Client: The target is a PIN domain-containing protein from Streptomycetaceae.

Target sequence: MQRITTAYQDLRHPRRSFARTIARTGPYRDLVGELGSLAELVDDTDIDCDVCFSYLLEAAVPVLVRISMVGPYAVLARAGQDGRIELITGDRDCRSDLERSALHVLLRHQVMVLSADQLEHPVALDLPEIDRPTVHHALFSPEDGIRPW

Starting minibinder: GFRLVRVKVEIAKPGRPGEGPVILRAYYAVDSPEALRAAAREQADRIKAVLAANPDYVPVIQSNDPEFKALVERLVRE

Predicted starting complex, target first:
């Protein structure tokens, strides 16, 4: 909650202007450079809808990396079968060297990779399009709650 | 192999895109041409539902996957 309050300032009338400021700062430039050394990296950031950086690592099984602009939190996921996207939260979840390397890059930069339970935890943030705001909405996608998983 | 498809659709009145557009976003994990077509049909159906309720609106489709974008555009016209 502290980082959410610091970023949004007014939890009843949250403003997302901090996101464009943080995007211009480039706080993860070195981290992103390391990810780009692992695989072809596509910047998929949607600054209009999200408060996170978003990257696709292209590989036989693609990897999605989203890094919050609110605090040092990330979502790490892989393309799964049956149209599902699967979260990677620790070494035991990794299925490839790319996934393991991406996880370790995030950890070396002291970015916490969140689990589904953590992401689904409720928050006191009044978002007009969201009935039940969660950590995921607040840290990554406050407008439409697009979930990779 | 596998593809990760991201799509964003803005559906709004022409000339007034800031007048509260309907935004549809999705991620699809796609491992075959059949899965790609199924995902495109799902998205096209979502767009058509919005257009049925808002006949003057126009969709703008963005995707990291050009084949997916083209499929959705074609299916929306059908």
């Amino acid at each position: 909650m502290q980082r959410i309050t610091t970023a949004y300032q007014d939890l009843r009338h949250p403003r997302r202007s901090f996101a464009r400021t943080i995007a211009r700062t480039g706080p993860y430039r070195d981290l992103v450079g390391e990810l780009g050394s692992l695989a072809e990296l596509v910047d998929d950031t949607d600054i209009d809808c999200d408060v996170c950086f978003s990257y696709l690592l292209e590989a036989a099984v693609p990897v999605l990396v989203r890094i919050s602009m609110v605090g040092p939190y990330a979502v790490l996921a892989r393309a799964g079968q049956d149209g599902r996207i699967e979260l990677i939260t620790g070494d035991r979840d990794c299925r490839s060297d790319l996934e393991r390397s991406a996880l370790h890059v995030l950890l070396r930069h002291q970015v916490m990779v969140l689990s589904a339970d953590q992401l689904e935890h409720p928050v006191a943030l009044d978002l007009p399009e969201i009935d039940r705001p969660t950590v995921h909405h607040a840290l990554f996608s406050p407008e439409d709650g697009i979930r990779p998983w | 192999g596998f593809r990760l498809v991201r799509v964003k659709v803005e559906i709004a009145k022409p000339g007034r895109p800031g007048e509260g557009p309907v935004i549809l976003r999705a991620y699809y994990a796609v491992d075959s041409p059949e899965a790609l077509r199924a995902a495109a049909r799902e998205q096209a159906d979502r767009i058509k539902a919005v257009l049925a309720a808002n006949p003057d609106y126009v969709p703008v489709i963005q995707s990291n996957d050009p084949e997916f974008k083209a499929l959705v555009e074609r299916l929306v016209r059908e």

Consultant: All structures and outcomes here are computed rather than measured, with each edit's effect inferred from a prediction of the complex.

Client: What does Ala26Pro do? The binder's loop alanine only grazes target Ile146.

Consultant: It is predicted to be damaging. The proline meets target Gly83, but the pose shifts and binder Leu4 loses target Ile85. A stiffer loop may reposition its neighbours.

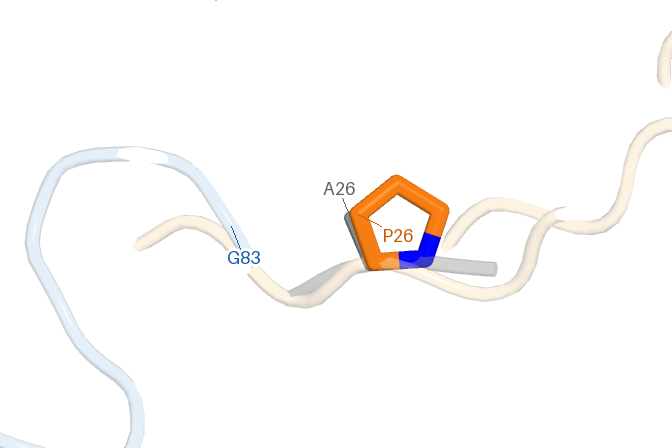
Ala26Pro near target Gly83, with the old binder laid onto the new pose, the old side chain gray, the new one orange and target residues blue. Dashes in these pictures mark polar contacts in a single prediction; the text counts only contacts that most of the models share.

Client: And Arg3Gln, in the first strand? The arginine brushes target Pro62 and Ala79.

Consultant: This variant is predicted to be deleterious. Glutamine finds no lasting contact, and binder Phe2 loses target Val61, so the arginine may help position its neighbour.

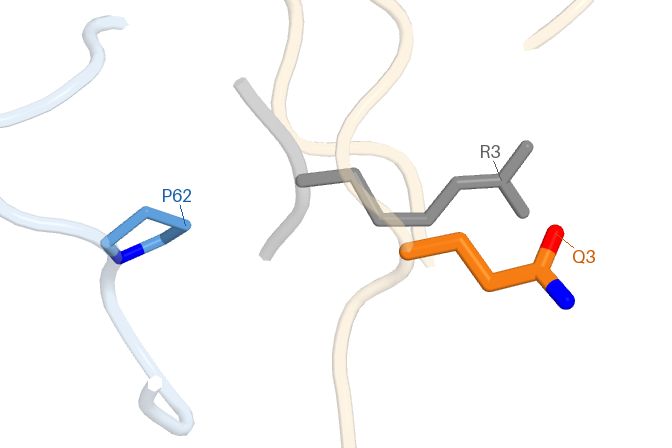
Arg3Gln beside target Pro62.

Client: What about Arg25Gln? This second-strand arginine forms salt bridges with target Asp46, Asp50 and Asp144, and lies against Cys49 and Ile146, close to Arg66.

Consultant: The edit is predicted to be severely damaging, leaving no reliable pose. This template probably depends on those contacts, which a shorter, neutral amide cannot replace.

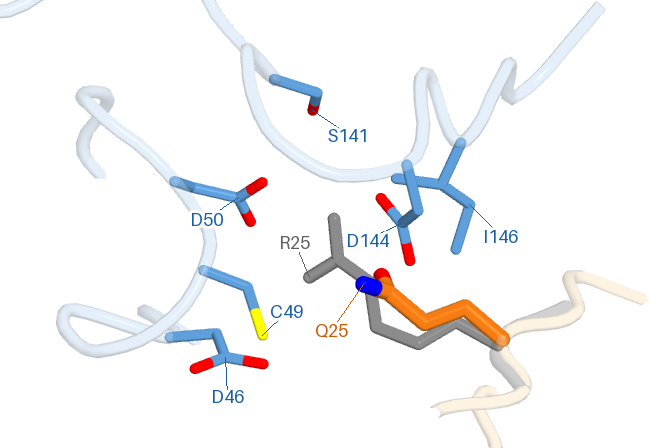
Arg25Gln laid onto the earlier pose, near target Asp46, Asp50 and Asp144.

Client: Take Gly1Tyr with Leu4Tyr. The terminal glycine skims target Ala60, while the strand leucine rests on target Leu56, Pro62, Leu64 and Ile85.

Consultant: Together they are predicted to be strongly deleterious, and placement becomes uncertain. Tyrosine may be too bulky or polar for that hydrophobic patch, though the edits cannot be separated.

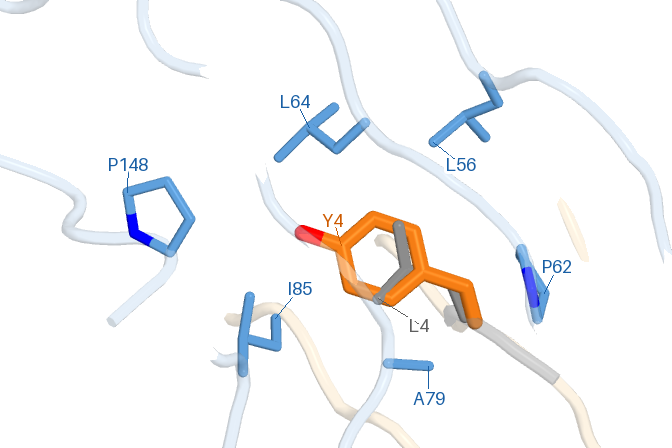
Leu4Tyr laid onto the earlier pose, among target Leu56, Pro62, Leu64 and Ile85.

Client: How do Arg6Tyr and Asn64Trp fare? The first-strand arginine pairs with target Asp44, and the loop asparagine touches target Leu56.

Consultant: They are predicted to be highly damaging, with no dependable complex. The lost salt bridge, the added bulk or both could be responsible.

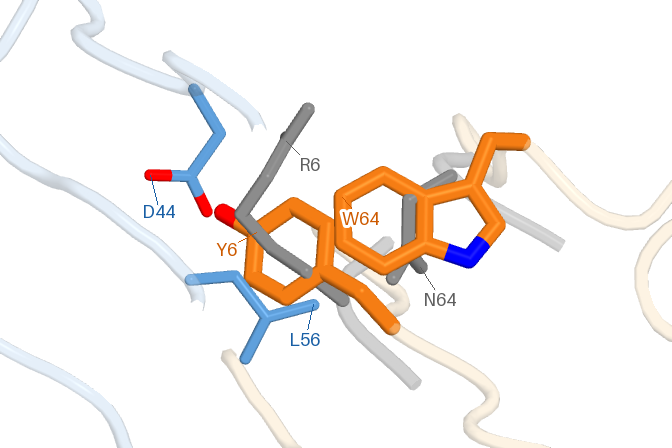
Arg6Tyr and Asn64Trp near target Asp44 and Leu56.

Client: And Leu4Trp alone, on the patch formed by target Leu56, Pro62, Leu64 and Ile85?

Consultant: That is predicted to be deleterious. Tryptophan keeps Leu56 and Pro62 and gains Ala79, but loses Leu64 and Ile85. The pose shifts, suggesting the ring is too large to settle where leucine sits.

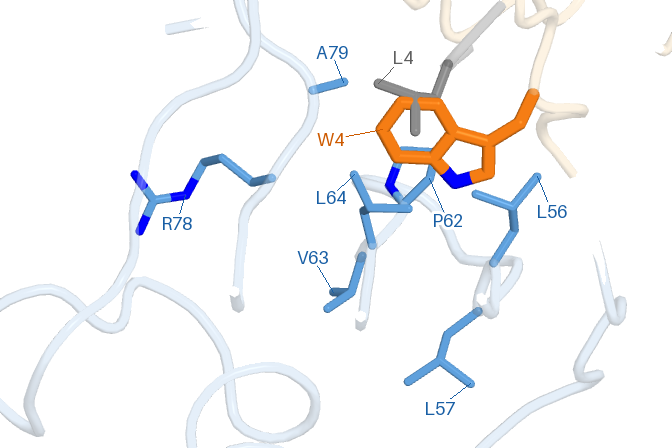
Leu4Trp beside target Leu56, Pro62, Leu64 and Ala79.

Client: What of Lys8Glu? This first-strand lysine makes a salt bridge with target Asp46.

Consultant: The charge reversal is predicted to be very damaging, and no convincing pose remains. Glutamate is probably repelled by the target's acidic loop.

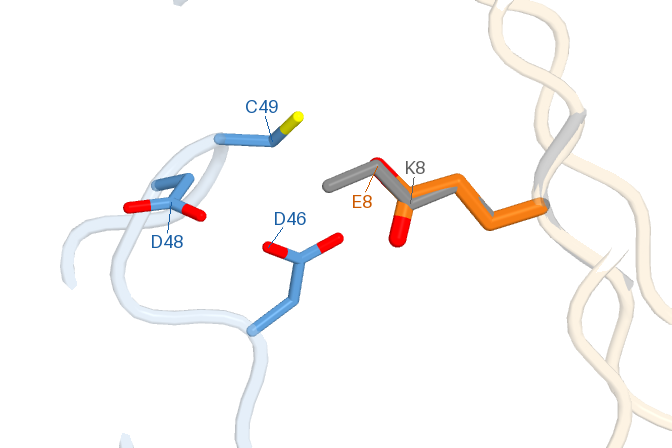
Lys8Glu laid onto the earlier pose, facing target Asp46, Asp48 and Cys49.

Client: Suppose Arg25Gln comes with Tyr27Phe and Asp31Ser. Arg25 bridges target aspartates; in the binder's loops, Tyr27 lies on target Leu64, Ile85, Ile146 and Pro148, and Asp31 grazes target Gln81.

Consultant: The combination is predicted to be strongly deleterious, with no settled pose. Arg25Gln does that alone, so we learn little about the other edits.

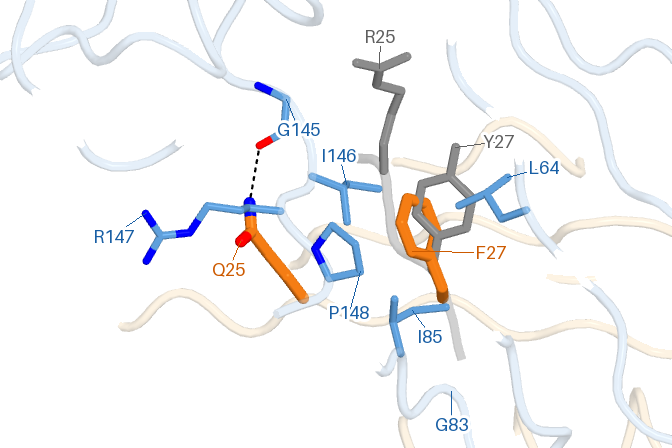
Tyr27Phe and Arg25Gln with target Leu64, Ile85, Ile146 and Pro148.

Client: What happens with Phe2Tyr? The loop phenylalanine touches target Val61, Gly80 and Gln81, and shares a backbone hydrogen bond with Ala60.

Consultant: It is predicted to be beneficial, and this variant becomes the template. Tyrosine keeps the aromatic ring and lies against target Val61 and Ala79. Its hydroxyl makes no evident hydrogen bond, so the contacts leave the gain unexplained.

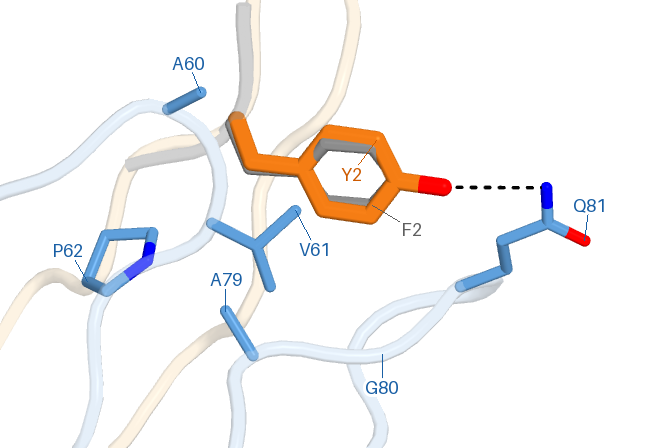
Phe2Tyr among target Ala60, Val61, Ala79 and Gly80.

Client: Consider Lys8Arg, Ala26Pro and Tyr57Leu. Lys8 pairs with target Asp46, Ala26 brushes target Ile146, and the loop residue Tyr57 has no lasting target contact.

Consultant: This set is predicted to be advantageous, and all three enter the template. Arg8 bridges both target Asp46 and Asp48 and touches Cys49, Pro26 meets target Pro148, and Leu57 stays clear. Arginine's broad charged group plausibly suits the acidic loop, but no edit can take sole credit. Proline is unfavorable alone in the starting design, so context may matter.

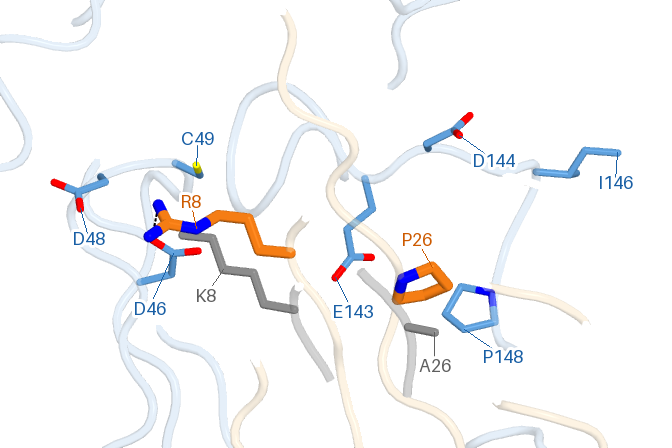
Lys8Arg and Ala26Pro with target Asp46, Asp48, Cys49 and Pro148.

Client: And Asp31Asn? In this template, the aspartate makes no consistent target contact.

Consultant: The edit is predicted to be severely deleterious. Asparagine also stays clear, yet binder Arg6 loses target Ser141 and Glu143, and binder Arg8 loses its packing against target Asp46. Local contacts do not explain these distant changes.

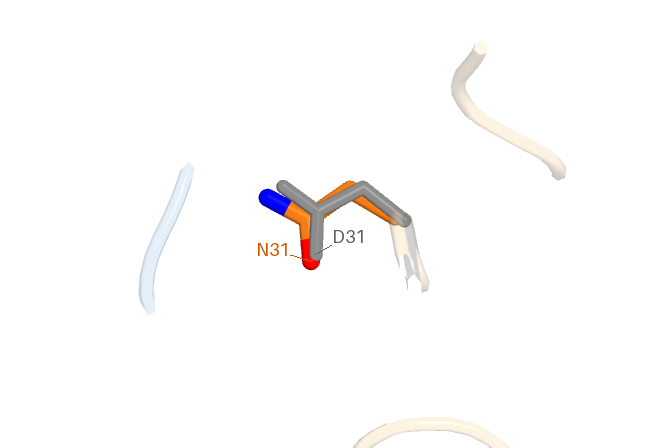
Asp31Asn, with no target residue close enough to draw.

Client: What about Glu19Phe with Tyr27Arg? The loop glutamate has no regular target partner; Tyr27 now hydrogen-bonds to target Asp44 and rests against Leu56, Leu64 and Arg66.

Consultant: The pair is predicted to be highly damaging, and the binder has no clear placement. Arginine may be ill suited to the target's leucines and like-charged Arg66, though Glu19Phe could contribute.

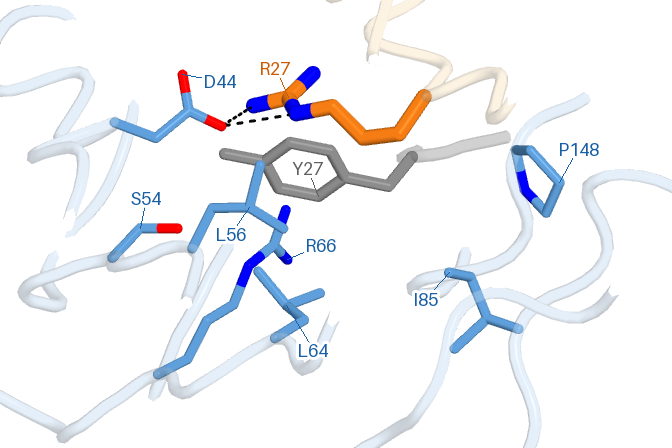
Tyr27Arg near target Asp44, Leu56, Leu64 and Arg66.

Client: How about Leu4Ala? The leucine currently contacts target Leu56, Pro62 and Ala79.

Consultant: It is predicted to be strongly deleterious, with no trustworthy pose. A methyl group probably leaves the patch unfilled. Given the tryptophan result, the site seems to prefer an intermediate size.

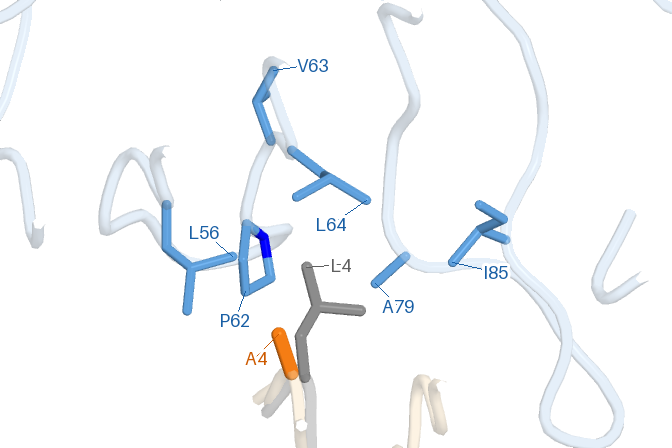
Leu4Ala laid onto the earlier pose, near target Leu56, Pro62 and Ala79.

Client: And Asn64Lys? The asparagine now sits against target Asp44.

Consultant: This variant is predicted to be very damaging. Lysine hydrogen-bonds to the backbone of target Asp43, while binder Arg6 leaves target Ser141 and Glu143 for Asp44, and binder Leu24 loses target Cys49. The longer side chain may disturb the surrounding polar network.

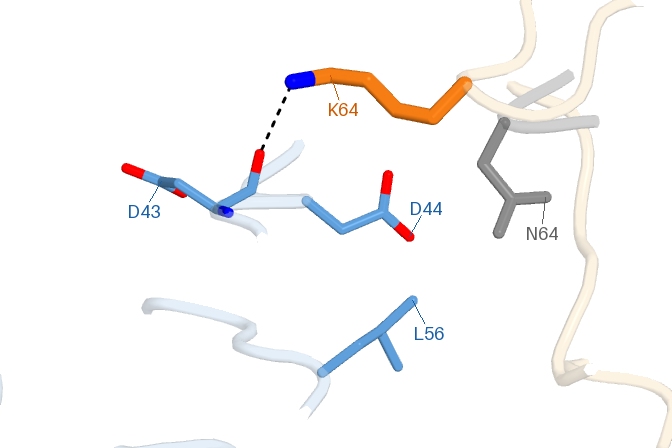
Asn64Lys near target Asp43, Asp44 and Leu56.

Client: What do Arg25Tyr and Gln43Ile do? Arg25 now forms a salt bridge and a hydrogen bond with target Asp144, the latter to its backbone. Gln43, in the binder's first helix, has no persistent target contact.

Consultant: They are predicted to be beneficial, and both join the template. Tyr25 lies against target Asp144, while Ile43 stays off the interface. Binder Pro26 and Arg46 gain target Ile146, and binder Asn64 hydrogen-bonds to target Asp44. Position 25 needs no charge in this setting, perhaps because Arg8 and Arg6 now serve the acidic loop. Either edit could drive the gain.

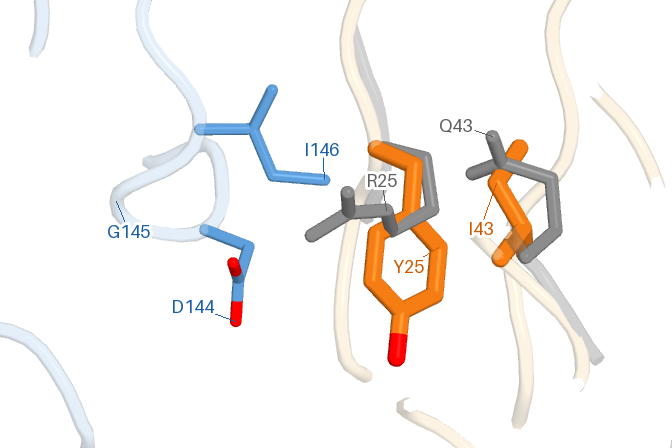
Arg25Tyr and Gln43Ile, with target Asp144, Gly145 and Ile146.

Client: What about Ala29Ile? This third-strand alanine nestles against target Ala79 and Gly83, with a backbone hydrogen bond to Gly83.

Consultant: The edit is predicted to be severely damaging, leaving the pose unresolved. So close a backbone approach probably has no room for a branched side chain.

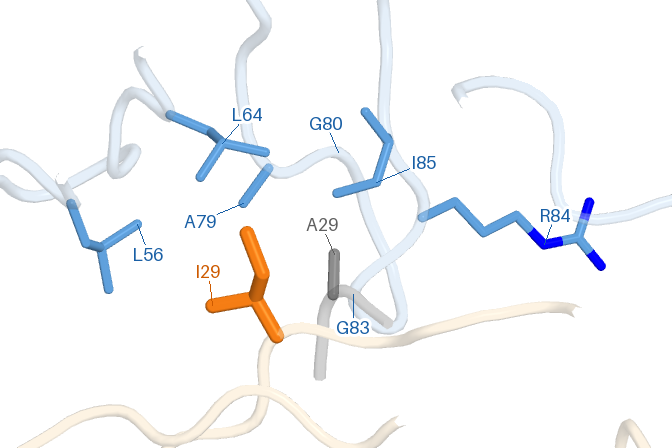
Ala29Ile near target Ala79, Gly83 and Ile85.

Client: And Pro26Ile? The proline rests on target Ile146 and Pro148.

Consultant: It is predicted to be highly deleterious, with no credible pose. This template may rely on proline's compact ring or on the bend it gives the loop.

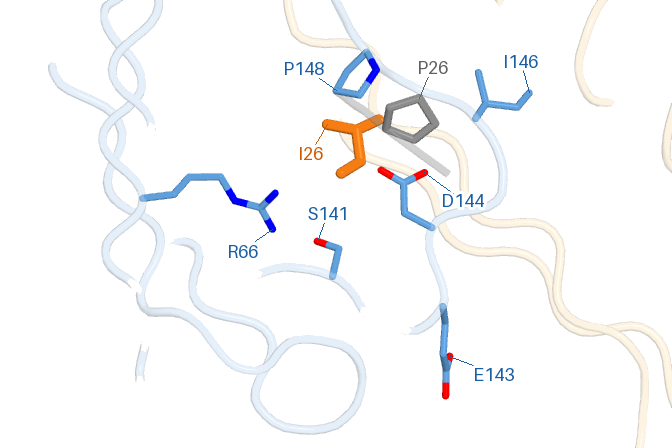
Pro26Ile beside target Ile146 and Pro148.

Client: Which design comes out best overall?

Consultant: The template carrying Phe2Tyr, Lys8Arg, Arg25Tyr, Ala26Pro, Gln43Ile and Tyr57Leu. It is predicted to be far better than the start, with a confidently modelled interface.

Final sequence: GYRLVRVRVEIAKPGRPGEGPVILYPYYAVDSPEALRAAAREIADRIKAVLAANPDLVPVIQSNDPEFKALVERLVRE

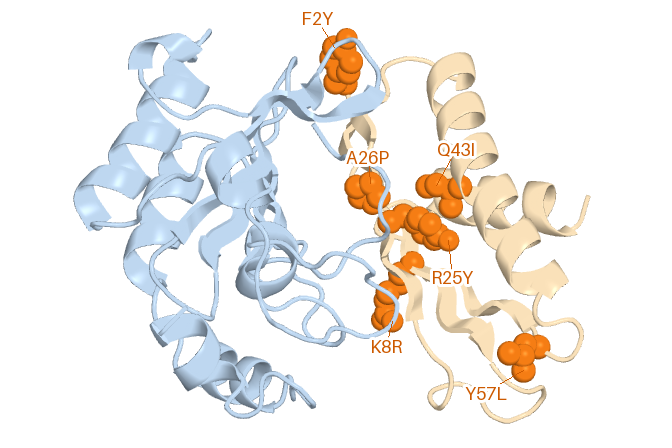
The final complex, with the target pale blue, the binder pale orange and side chains that differ from the start as orange spheres.

Client: So what does this target want from a binder?

Consultant: The predictions favor closely fitted hydrophobic packing flanked by charge pairs. Binder position 4 suits a medium aliphatic residue against target Leu56, Pro62, Leu64 and Ala79. Tyrosine suits position 2, near target Pro62 and Ala79, and position 27, where it covers the target's leucines and hydrogen-bonds to Asp44. Position 29 favors a small residue against target Gly83.

On the acidic side, the favored design has Arg8 at target Asp46 and Asp48, Arg6 at target Asp50 and Glu143, and Asn64 at target Asp44. Binder Leu24 makes a backbone hydrogen bond with target Asp144, Tyr25 packs on that residue, and Pro26 covers target Ile146 and Pro148, though the choices at 25 and 26 appear to depend on context. Helix residues Glu42 and Arg46 add salt bridges to target Arg84 and Asp144, respectively.

The predictions disfavor negative charge at binder position 8, much larger or smaller residues at 4, isoleucine at 26 or 29, glutamine at 3 or 25, and lysine at 64. They also favor keeping Asp31, even though it has no lasting contact with the target.